# Fitting a nanobody to an acidic cupin surface

The target is a cupin domain-containing protein from Eubacteriales, and the site poses a mixed chemical problem. Acidic side chains crowd its strands and loops, with aromatic rings, glutamines and arginines set among them. A binder has to accommodate all of these while paying for the water it strips from each polar group.

Target sequence: MKADLVDNYLLSNIFQKLPDASEFECEEDLLTKGPLRISRILSRGQTSQVYEQEEDEWVMLLVGEAEIAFPDEHGHSIALRSGDFIFLQAGRRHQVTRTSDPCLWLCVFFAADSE

Starting nanobody: QVQLVESGGGLVQAGGSLRLSCAVSGRTRSINQVGWFRQAPGKEREFVATIYWSSDKALYADSVKGRFTISRDTAKNMVFLQMNSLKIEDTALYYCAVIKRSRRALQPDEDYYDYWGQGTQVTVSS

The two are predicted to dock like this:
């Protein structure tokens, strides 16, 4: 049983085994643990609906470029490139208005009222 | 803190039509998607259709595509499932369900849905 204990977790690589996202963005949960959720999202030019979410979100763009707009803030938008990250506070409406092909995201969601 | 109430189920002959309604109440401002699932006796619950709350984009199970249409009325907090060309195989308890968590993709997997209704029975007879 010693070998089984050494292999408690499988090694994974966020850049490997990317799904086909040609029609719709693809979203995959990498970890779900209590209120914490970590997801990989692959976009290929898609935009999103306007989100008004109850979760806090920390999001990093790993590959490519994107734009996020904030409709309640006079249409203010930000551009992201690889390595950029931003905190999207719960309740702050936002919309992804541009993604490159490819565009790979690392998203971390957690409870807004964590204390 | 979302409540869902389905209605519109009943007995219908094969080839007929039926329209299901789902009334959504409570904290509705952050709804991401609303979907329909169904469960026949002795079978696993299966995906039927889902729609984004903020847009008209929808996803359908292959078994219902072309026959069923999901729609929503955000002003009335209602979601509908128009079922045409009904088959005996469509007999099931139909549930509506809501995703409130942030999700970008349309989600056919029931594990992603946060709130569920109690269901409405659809029975298709020959």
């Amino acid at each position: 049983m010693k070998a089984d204990l050494v292999d408690n977790y499988l090694l994974s690589n966020i850049f490997q085994k990317l799904p086909d996202a040609s029609e719709f963005e693809c979203e995959e949960d990498l970890l779900t643990k209590g209120p914490l959720r970590i997801s990989r999202i692959l976009s290929r030019g898609q935009t999103s609906q306007v989100y008004e979410q109850e979760e806090d979100e920390w999001v990093m763009l790993l590959v490519g470029e994107a734009e996020i707009a904030f409709p309640d803030e006079h249409g203010h938008s930000i551009a992201l490139r690889s390595g950029d990250f931003i905190f999207l506070q719960a309740g702050r409406r936002h919309q992804v208005t541009r993604t490159s092909d490819p565009c790979l995201w690392l998203c971390v969601f957690f409870a807004a009222d964590s204390e | 803190q979302v409540q869902l109430v389905e209605s519109g189920g009943g007995l219908v002959q094969a080839g007929g039509s039926l329209r299901l309604s789902c009334a959504v109440s409570g904290r509705t401002r952050s709804i991401n998607q609303v979907g329909w699932f169904r469960q026949a006796p002795g079978k696993e619950r299966e995906f039927v259709a889902t729609i984004y709350w903020s847009s008209d984009k929808a996803l359908y199970a292959d078994s219902v595509k072309g026959r069923f249409t999901i729609s929503r009325d955000t002003a009335k907090n209602m979601v509908f499932l128009q079922m045409n060309s009904l088959k005996i195989e469509d007999t099931a308890l139909y549930y509506c369900a809501v995703i409130k968590r942030s999700r970008r993709a349309l989600q056919p997997d029931e594990d992603y849905y946060d709130y569920w209704g109690q269901g409405t029975q659809v029975t298709v007879s020959s």

Every structure here is computed, and every verdict on binding comes from a prediction of the interface, not from a measurement. Numbering runs sequentially along each chain, without an antibody scheme. Each round makes one or more replacements in the template, the best design up to that point.

At the outset, the binder's CDR3 lies across the target's strands, with K100, R103 and R104 forming salt bridges. CDR1 and CDR2 meet the target loop running from Q49 to E54.

## 1. S102->A

With S102->A in CDR3, predicted affinity goes up. The serine makes backbone hydrogen bonds to target R37 and E55, hydrogen-bonds to Q53, and rests against Q53 and F109. Alanine keeps all of this except the bond to Q53. A hydroxyl beside the F109 ring may cost more to desolvate than that bond repays. A102 enters the template.

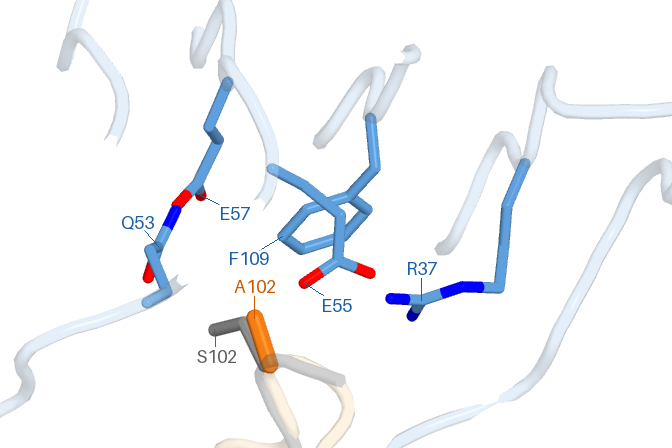
S102->A beside target R37, Q53, E55, E57 and F109, with the old side chain gray, the new one orange and target residues blue. These views use one predicted model apiece and draw its polar contacts as dashes; the description keeps to bonds found in a majority of the models.

## 2. W53->Y

W53->Y in CDR2 likely binds on par with the template. Either residue holds target Q49 through a backbone hydrogen bond, which plausibly makes the choice of ring unimportant. Binder K57 gains a bond to the target backbone at T47, while S54 loses one at V50. W53 stays.

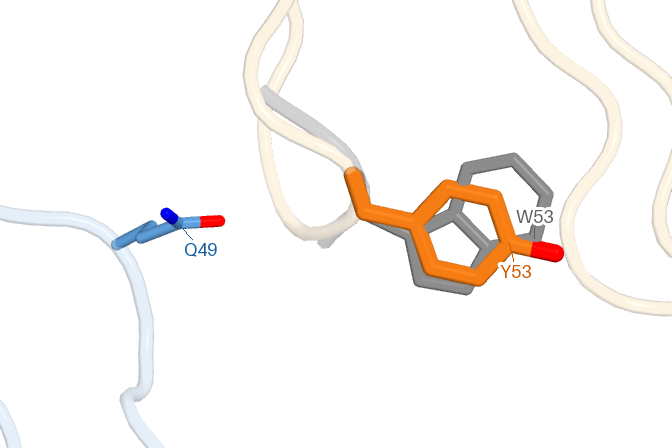
W53->Y near target Q49.

## 3. S30->E

Against the template, S30->E in CDR1 is predicted to be weaker. The serine lies against target E54 and hydrogen-bonds to it. The glutamate variant cannot be placed reliably, so its contacts are unknown, though repulsion from E54 is a reasonable guess. S30 is kept.

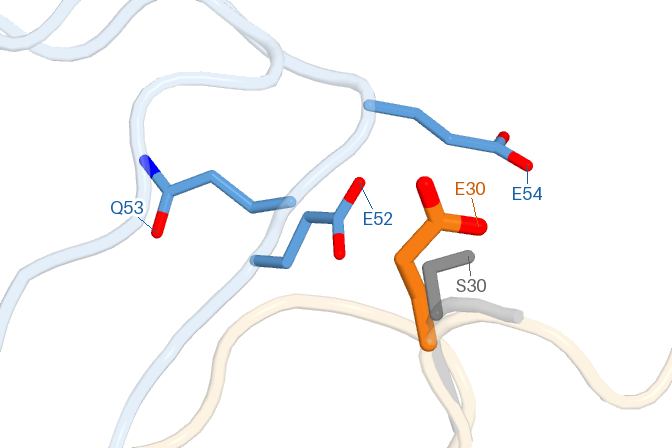
S30->E with target E52, Q53 and E54.

## 4. Y112->K

Y112->K in CDR3 raises the computed affinity. The tyrosine only grazes target E27, and the lysine only grazes D29, while binder A105 gains contact with target C26. These small shifts explain little, although a positive charge near an acidic patch may help from a distance. K112 is carried forward.

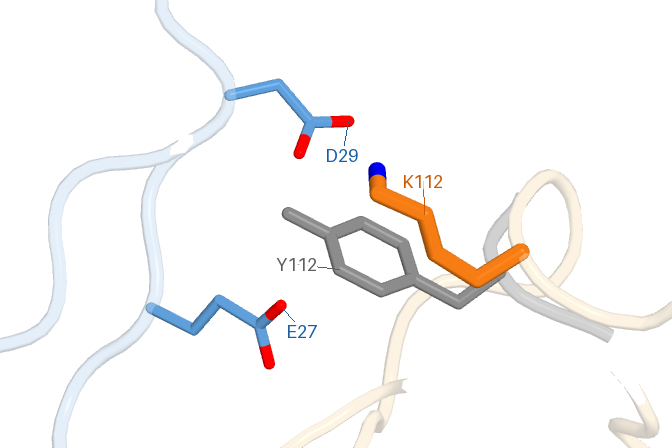
Y112->K near target E27 and D29.

## 5. N32->S

N32->S in CDR1 is expected to bind about as well as the template. Serine preserves the backbone hydrogen bond to target Q49 and adds contact with Y51. Elsewhere, binder R27 and S30 gain contacts while S54 and Q107 lose hydrogen bonds, and the changes may cancel. The template is unchanged.

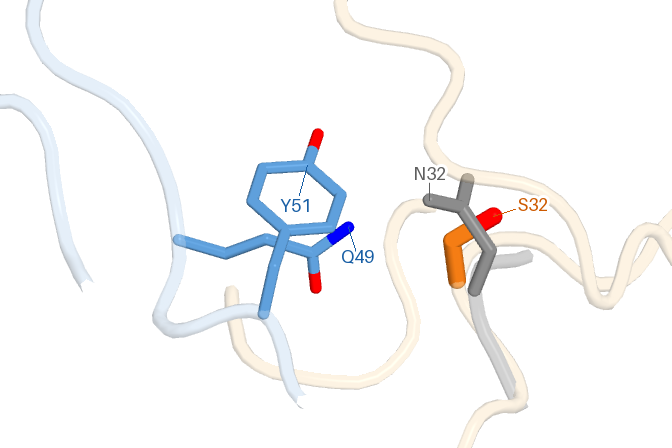
N32->S beside target Q49 and Y51.

## 6. N32->S, S54->G and A102->R

Together, N32->S, S54->G and A102->R are modelled as stronger than the template. Binder S32 again touches target Y51. G54 keeps its backbone bond to target Q49 but gives up the serine's packing there and its bond to V50. R102 retains contact with target Q53 and F109 and the backbone bond to R37, loses the one to E55, and adds packing against Y51 and a salt bridge to E57.

That bridge is an attractive explanation, and N32->S alone was neutral, but this round cannot apportion the credit. All three replacements join the template.

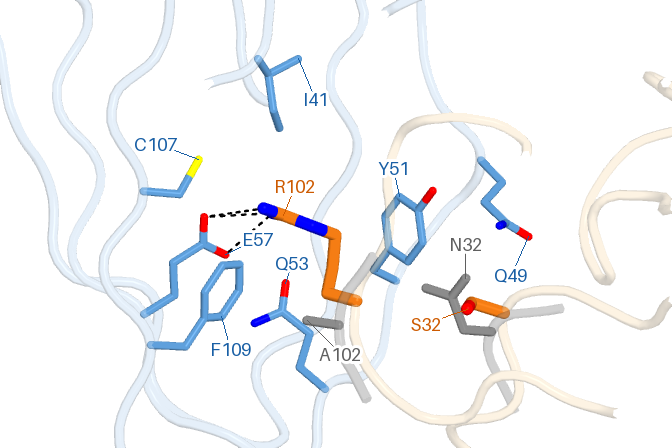
A102->R and N32->S among target I41, Q49, Y51, Q53, E57, C107 and F109.

## 7. Y52->A

With Y52->A in CDR2, predicted affinity falls sharply. The tyrosine sits against target Q49, which alanine hardly reaches. Binder S32 also loses its hold on Q49 and Y51, and L59 leaves target F24. The ring therefore seems to support neighbouring contacts as well as its own. Y52 remains.

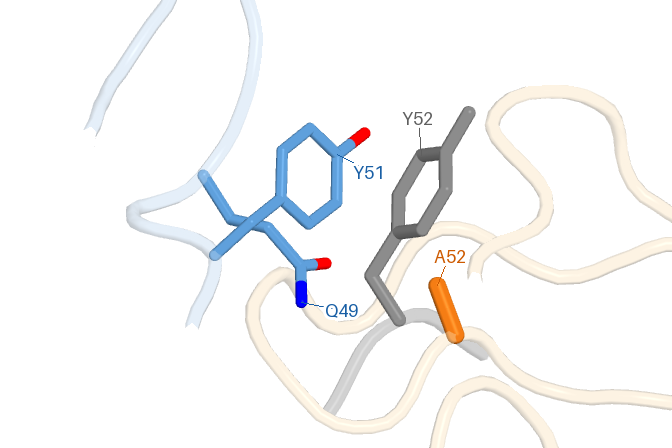
Y52->A near target Q49 and Y51.

## 8. R102->V

R102->V likely makes a poorer binder than the template. Valine keeps the backbone bond to target R37 and the packing against Y51, Q53 and F109, but cannot form the salt bridge to E57. Binder R103 gains a bridge to target E27, and L59 loses F24. The result suggests that nonpolar contact supplies only part of what arginine offers, and R102 stays.

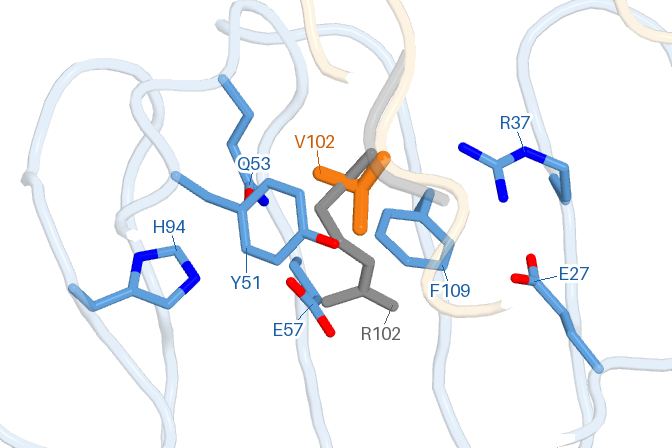
R102->V with target E27, R37, Y51, Q53, E57, H94 and F109.

## 9. Y52->M

Compared with the template, Y52->M is computed to be weaker, though the loss is milder than with alanine. Methionine makes only glancing contact with target Q49, and binder S32 again loses its backbone bond there. Binder R103's bond to target Y51 also goes. A flexible chain apparently substitutes poorly for a flat ring against the glutamine, so Y52 is retained.

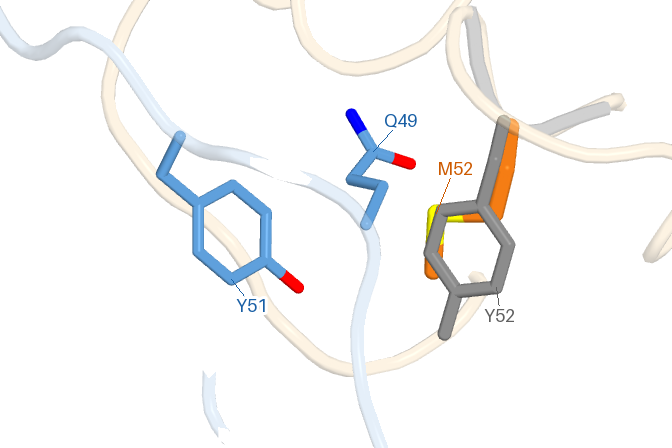
Y52->M near target Q49 and Y51.

## 10. Q107->M

Q107->M in CDR3 sends predicted affinity up. The glutamine just brushes target E27, whereas methionine settles against it, presumably along the acid's carbon chain. Binder R103 gains a salt bridge to the same residue, although L59 loses target F24. Closer contact around E27 may account for the gain, and M107 enters the template.

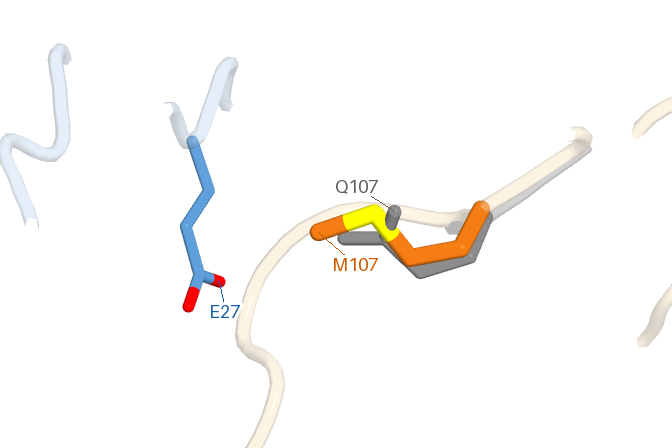
Q107->M beside target E27.

## 11. Q33->A

Q33->A in CDR1 likely gives a better binder than the template. Neither side chain makes a lasting contact with the target. Binder R27 gains a salt bridge to target E54 and S32 loses contact with Y51. An indirect effect on loop shape is possible, but the contacts do not settle the cause. A33 is adopted.

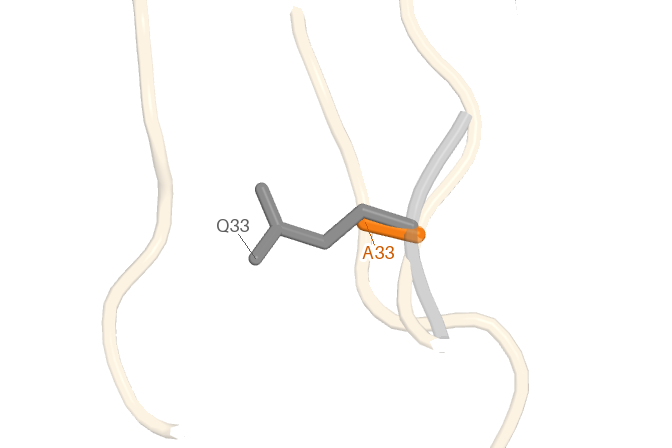
Q33->A, with no target residue close enough to be drawn.

## 12. Y52->R, R101->L and R102->P

Against the template, the combination of Y52->R, R101->L and R102->P is predicted to be much weaker. Binder R52 leaves target Q49 and only skims Y51. L101 trades contact with target R37 and E55 for Y51. P102 still touches target Q53 and F109, but loses Y51, the E57 bridge and the backbone bonds to R37 and E55. In CDR1, binder R29 and S30 lose contacts with target E52 and E54.

Proline has no backbone hydrogen to donate, which may contribute, but no single replacement can be blamed. None is kept.

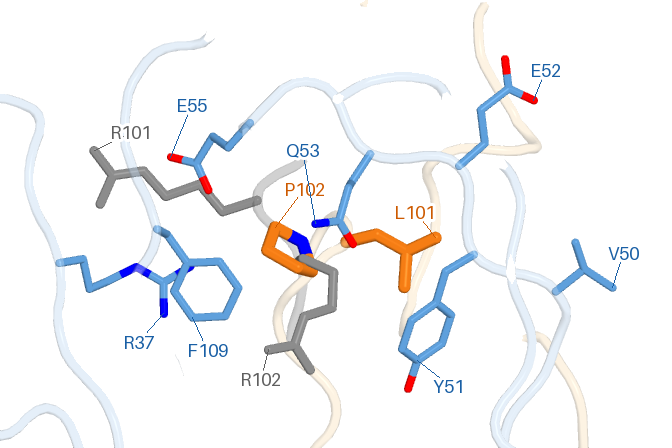
R102->P and R101->L among target R37, V50, Y51, E52, Q53, E55 and F109.

## 13. R27->M

With R27->M in CDR1, computed affinity is essentially flat. The salt bridge to target E54 disappears, and methionine finds no stable partner. That bridge has come and gone between models, so it probably contributes little. R27 stays.

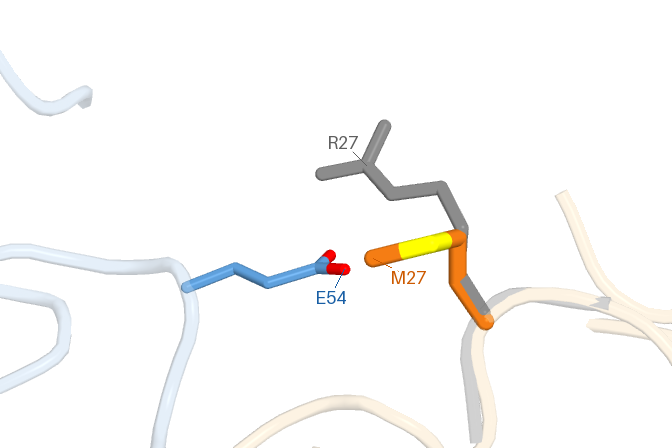
R27->M near target E54.

## 14. R102->S

R102->S likely makes a far poorer binder than the template. Serine keeps the backbone bonds to target R37 and E55 and restores the hydrogen bond to Q53, but reaches neither Y51 nor E57. Binder R29 and R101 also lose packing. Since this replacement is made alone, it strongly supports arginine's contribution in round 6. R102 is kept.

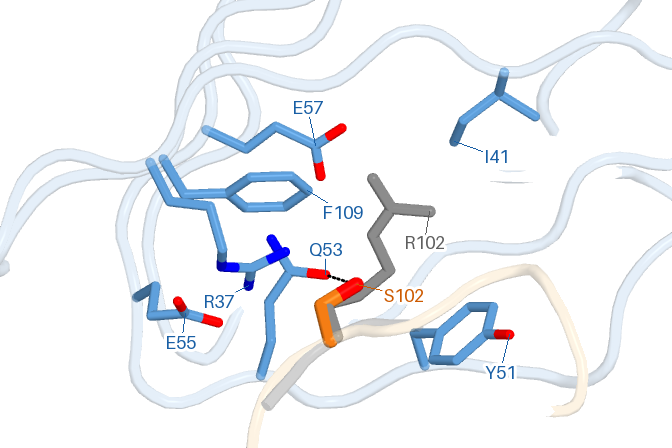
R102->S with target R37, I41, Y51, Q53, E55, E57 and F109.

## 15. R27->S

R27->S is modelled as equivalent to the template. A hydrogen bond to target E54 takes the place of the salt bridge. Arginine, methionine and serine all fare alike here, which suggests that this position needs no charge. The template is unchanged.

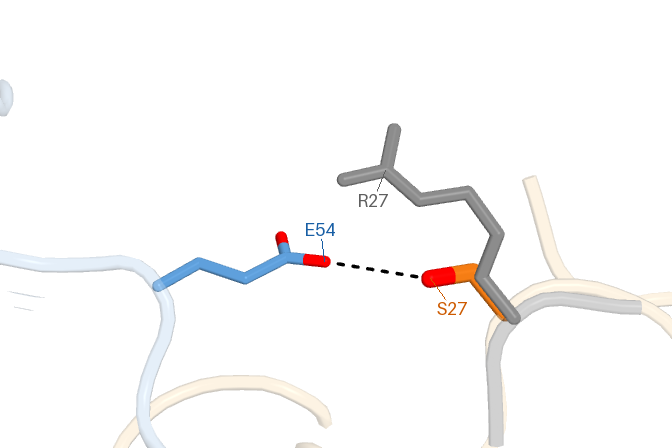
R27->S near target E54.

## 16. S32->N, R101->S and R102->S

With S32->N, R101->S and R102->S, predicted affinity drops steeply. Binder N32 adds a hydrogen bond to target Q49 and contact with Y51, while S101 moves from target R37 and E55 to Y51. S102 hydrogen-bonds to R37 and E55 but loses Y51 and the E57 bridge. Binder S30, Y52 and R103 also shed contacts.

R102->S alone already causes a large loss, so the effects of the other replacements cannot be read. All are discarded.

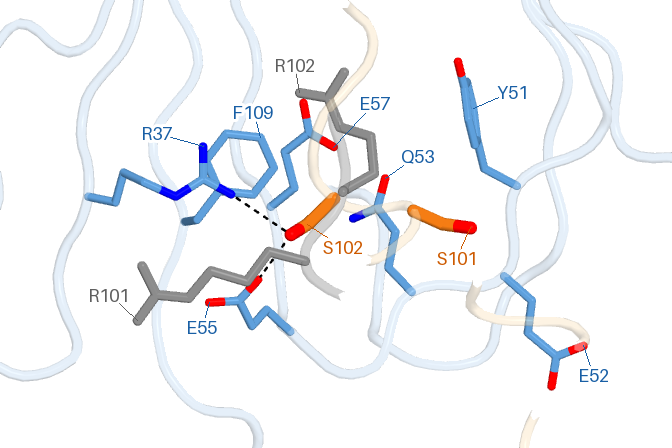
R102->S and R101->S among target R37, Y51, E52, Q53, E55, E57 and F109.

## 17. K57->L

K57->L in CDR2 is expected to be on par with the template. The lysine lies at the fringe of target F24 and T47, and leucine makes firmer contact with F24. This peripheral packing apparently adds too little to matter, and K57 remains.

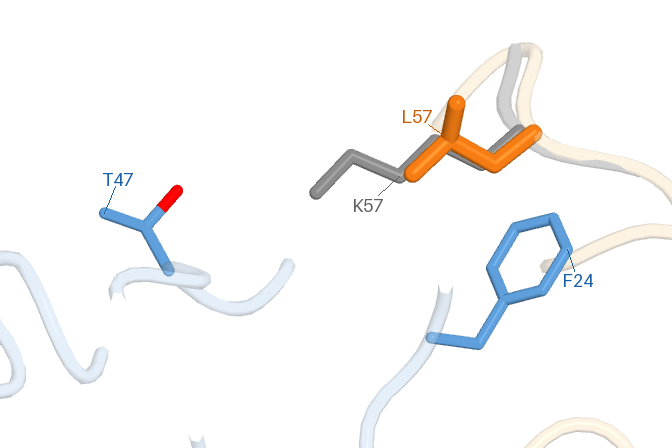
K57->L near target F24 and T47.

## 18. R102->F

Relative to the template, R102->F is computed to be much weaker. Phenylalanine contacts target Y51, Q53 and F109 but loses the E57 bridge and the backbone bond to E55. Binder R101 gains a salt bridge to E55, yet S32 and G54 both lose their backbone bonds to target Q49. The rigid ring may push the binder out of register, which would explain why it fares worse than valine. R102 stays.

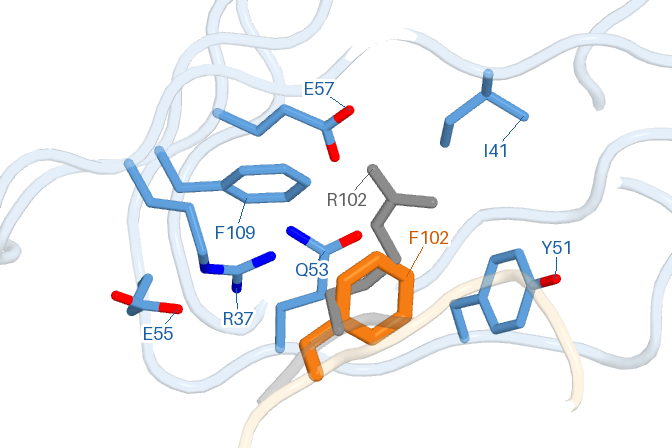
R102->F with target R37, I41, Y51, Q53, E55, E57 and F109.

## The resulting design

The best design is the template from round 11, which differs from the start by N32->S, Q33->A, S54->G, S102->R, Q107->M and Y112->K. It is predicted to bind far better than the starting nanobody, and its interface is modelled with confidence.

Final sequence: QVQLVESGGGLVQAGGSLRLSCAVSGRTRSISAVGWFRQAPGKEREFVATIYWGSDKALYADSVKGRFTISRDTAKNMVFLQMNSLKIEDTALYYCAVIKRRRRALMPDEDKYDYWGQGTQVTVSS

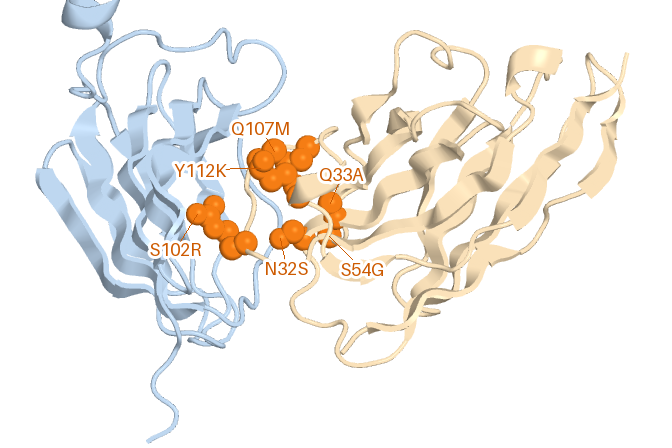
The whole final complex, with the target pale blue, the binder pale orange and the side chains that differ from the start shown as orange spheres.

## What this target wants

The predictions favor arginine at binder position 102, where a long, flexible chain can pass target Y51, Q53 and F109 and end in a charge at E57. They also favor tyrosine at binder 52, against target Q49, and a small hydrogen-bonding residue at 30, beside target E54. Methionine at 107, lysine at 112 and alanine at 33 each improve the prediction, the last two for less evident reasons.

Binder K100, R103 and R104 form salt bridges to target E54, E27 and D29, and E25, respectively, but they are never varied, so their importance is inferred from contacts alone. Binder positions 27, 32, 53 and 57 tolerate the single replacements tried.

The predictions argue against an acid at binder 30, against giving up the ring at 52, and against trading the arginine at 102 for an uncharged side chain, whether small or bulky.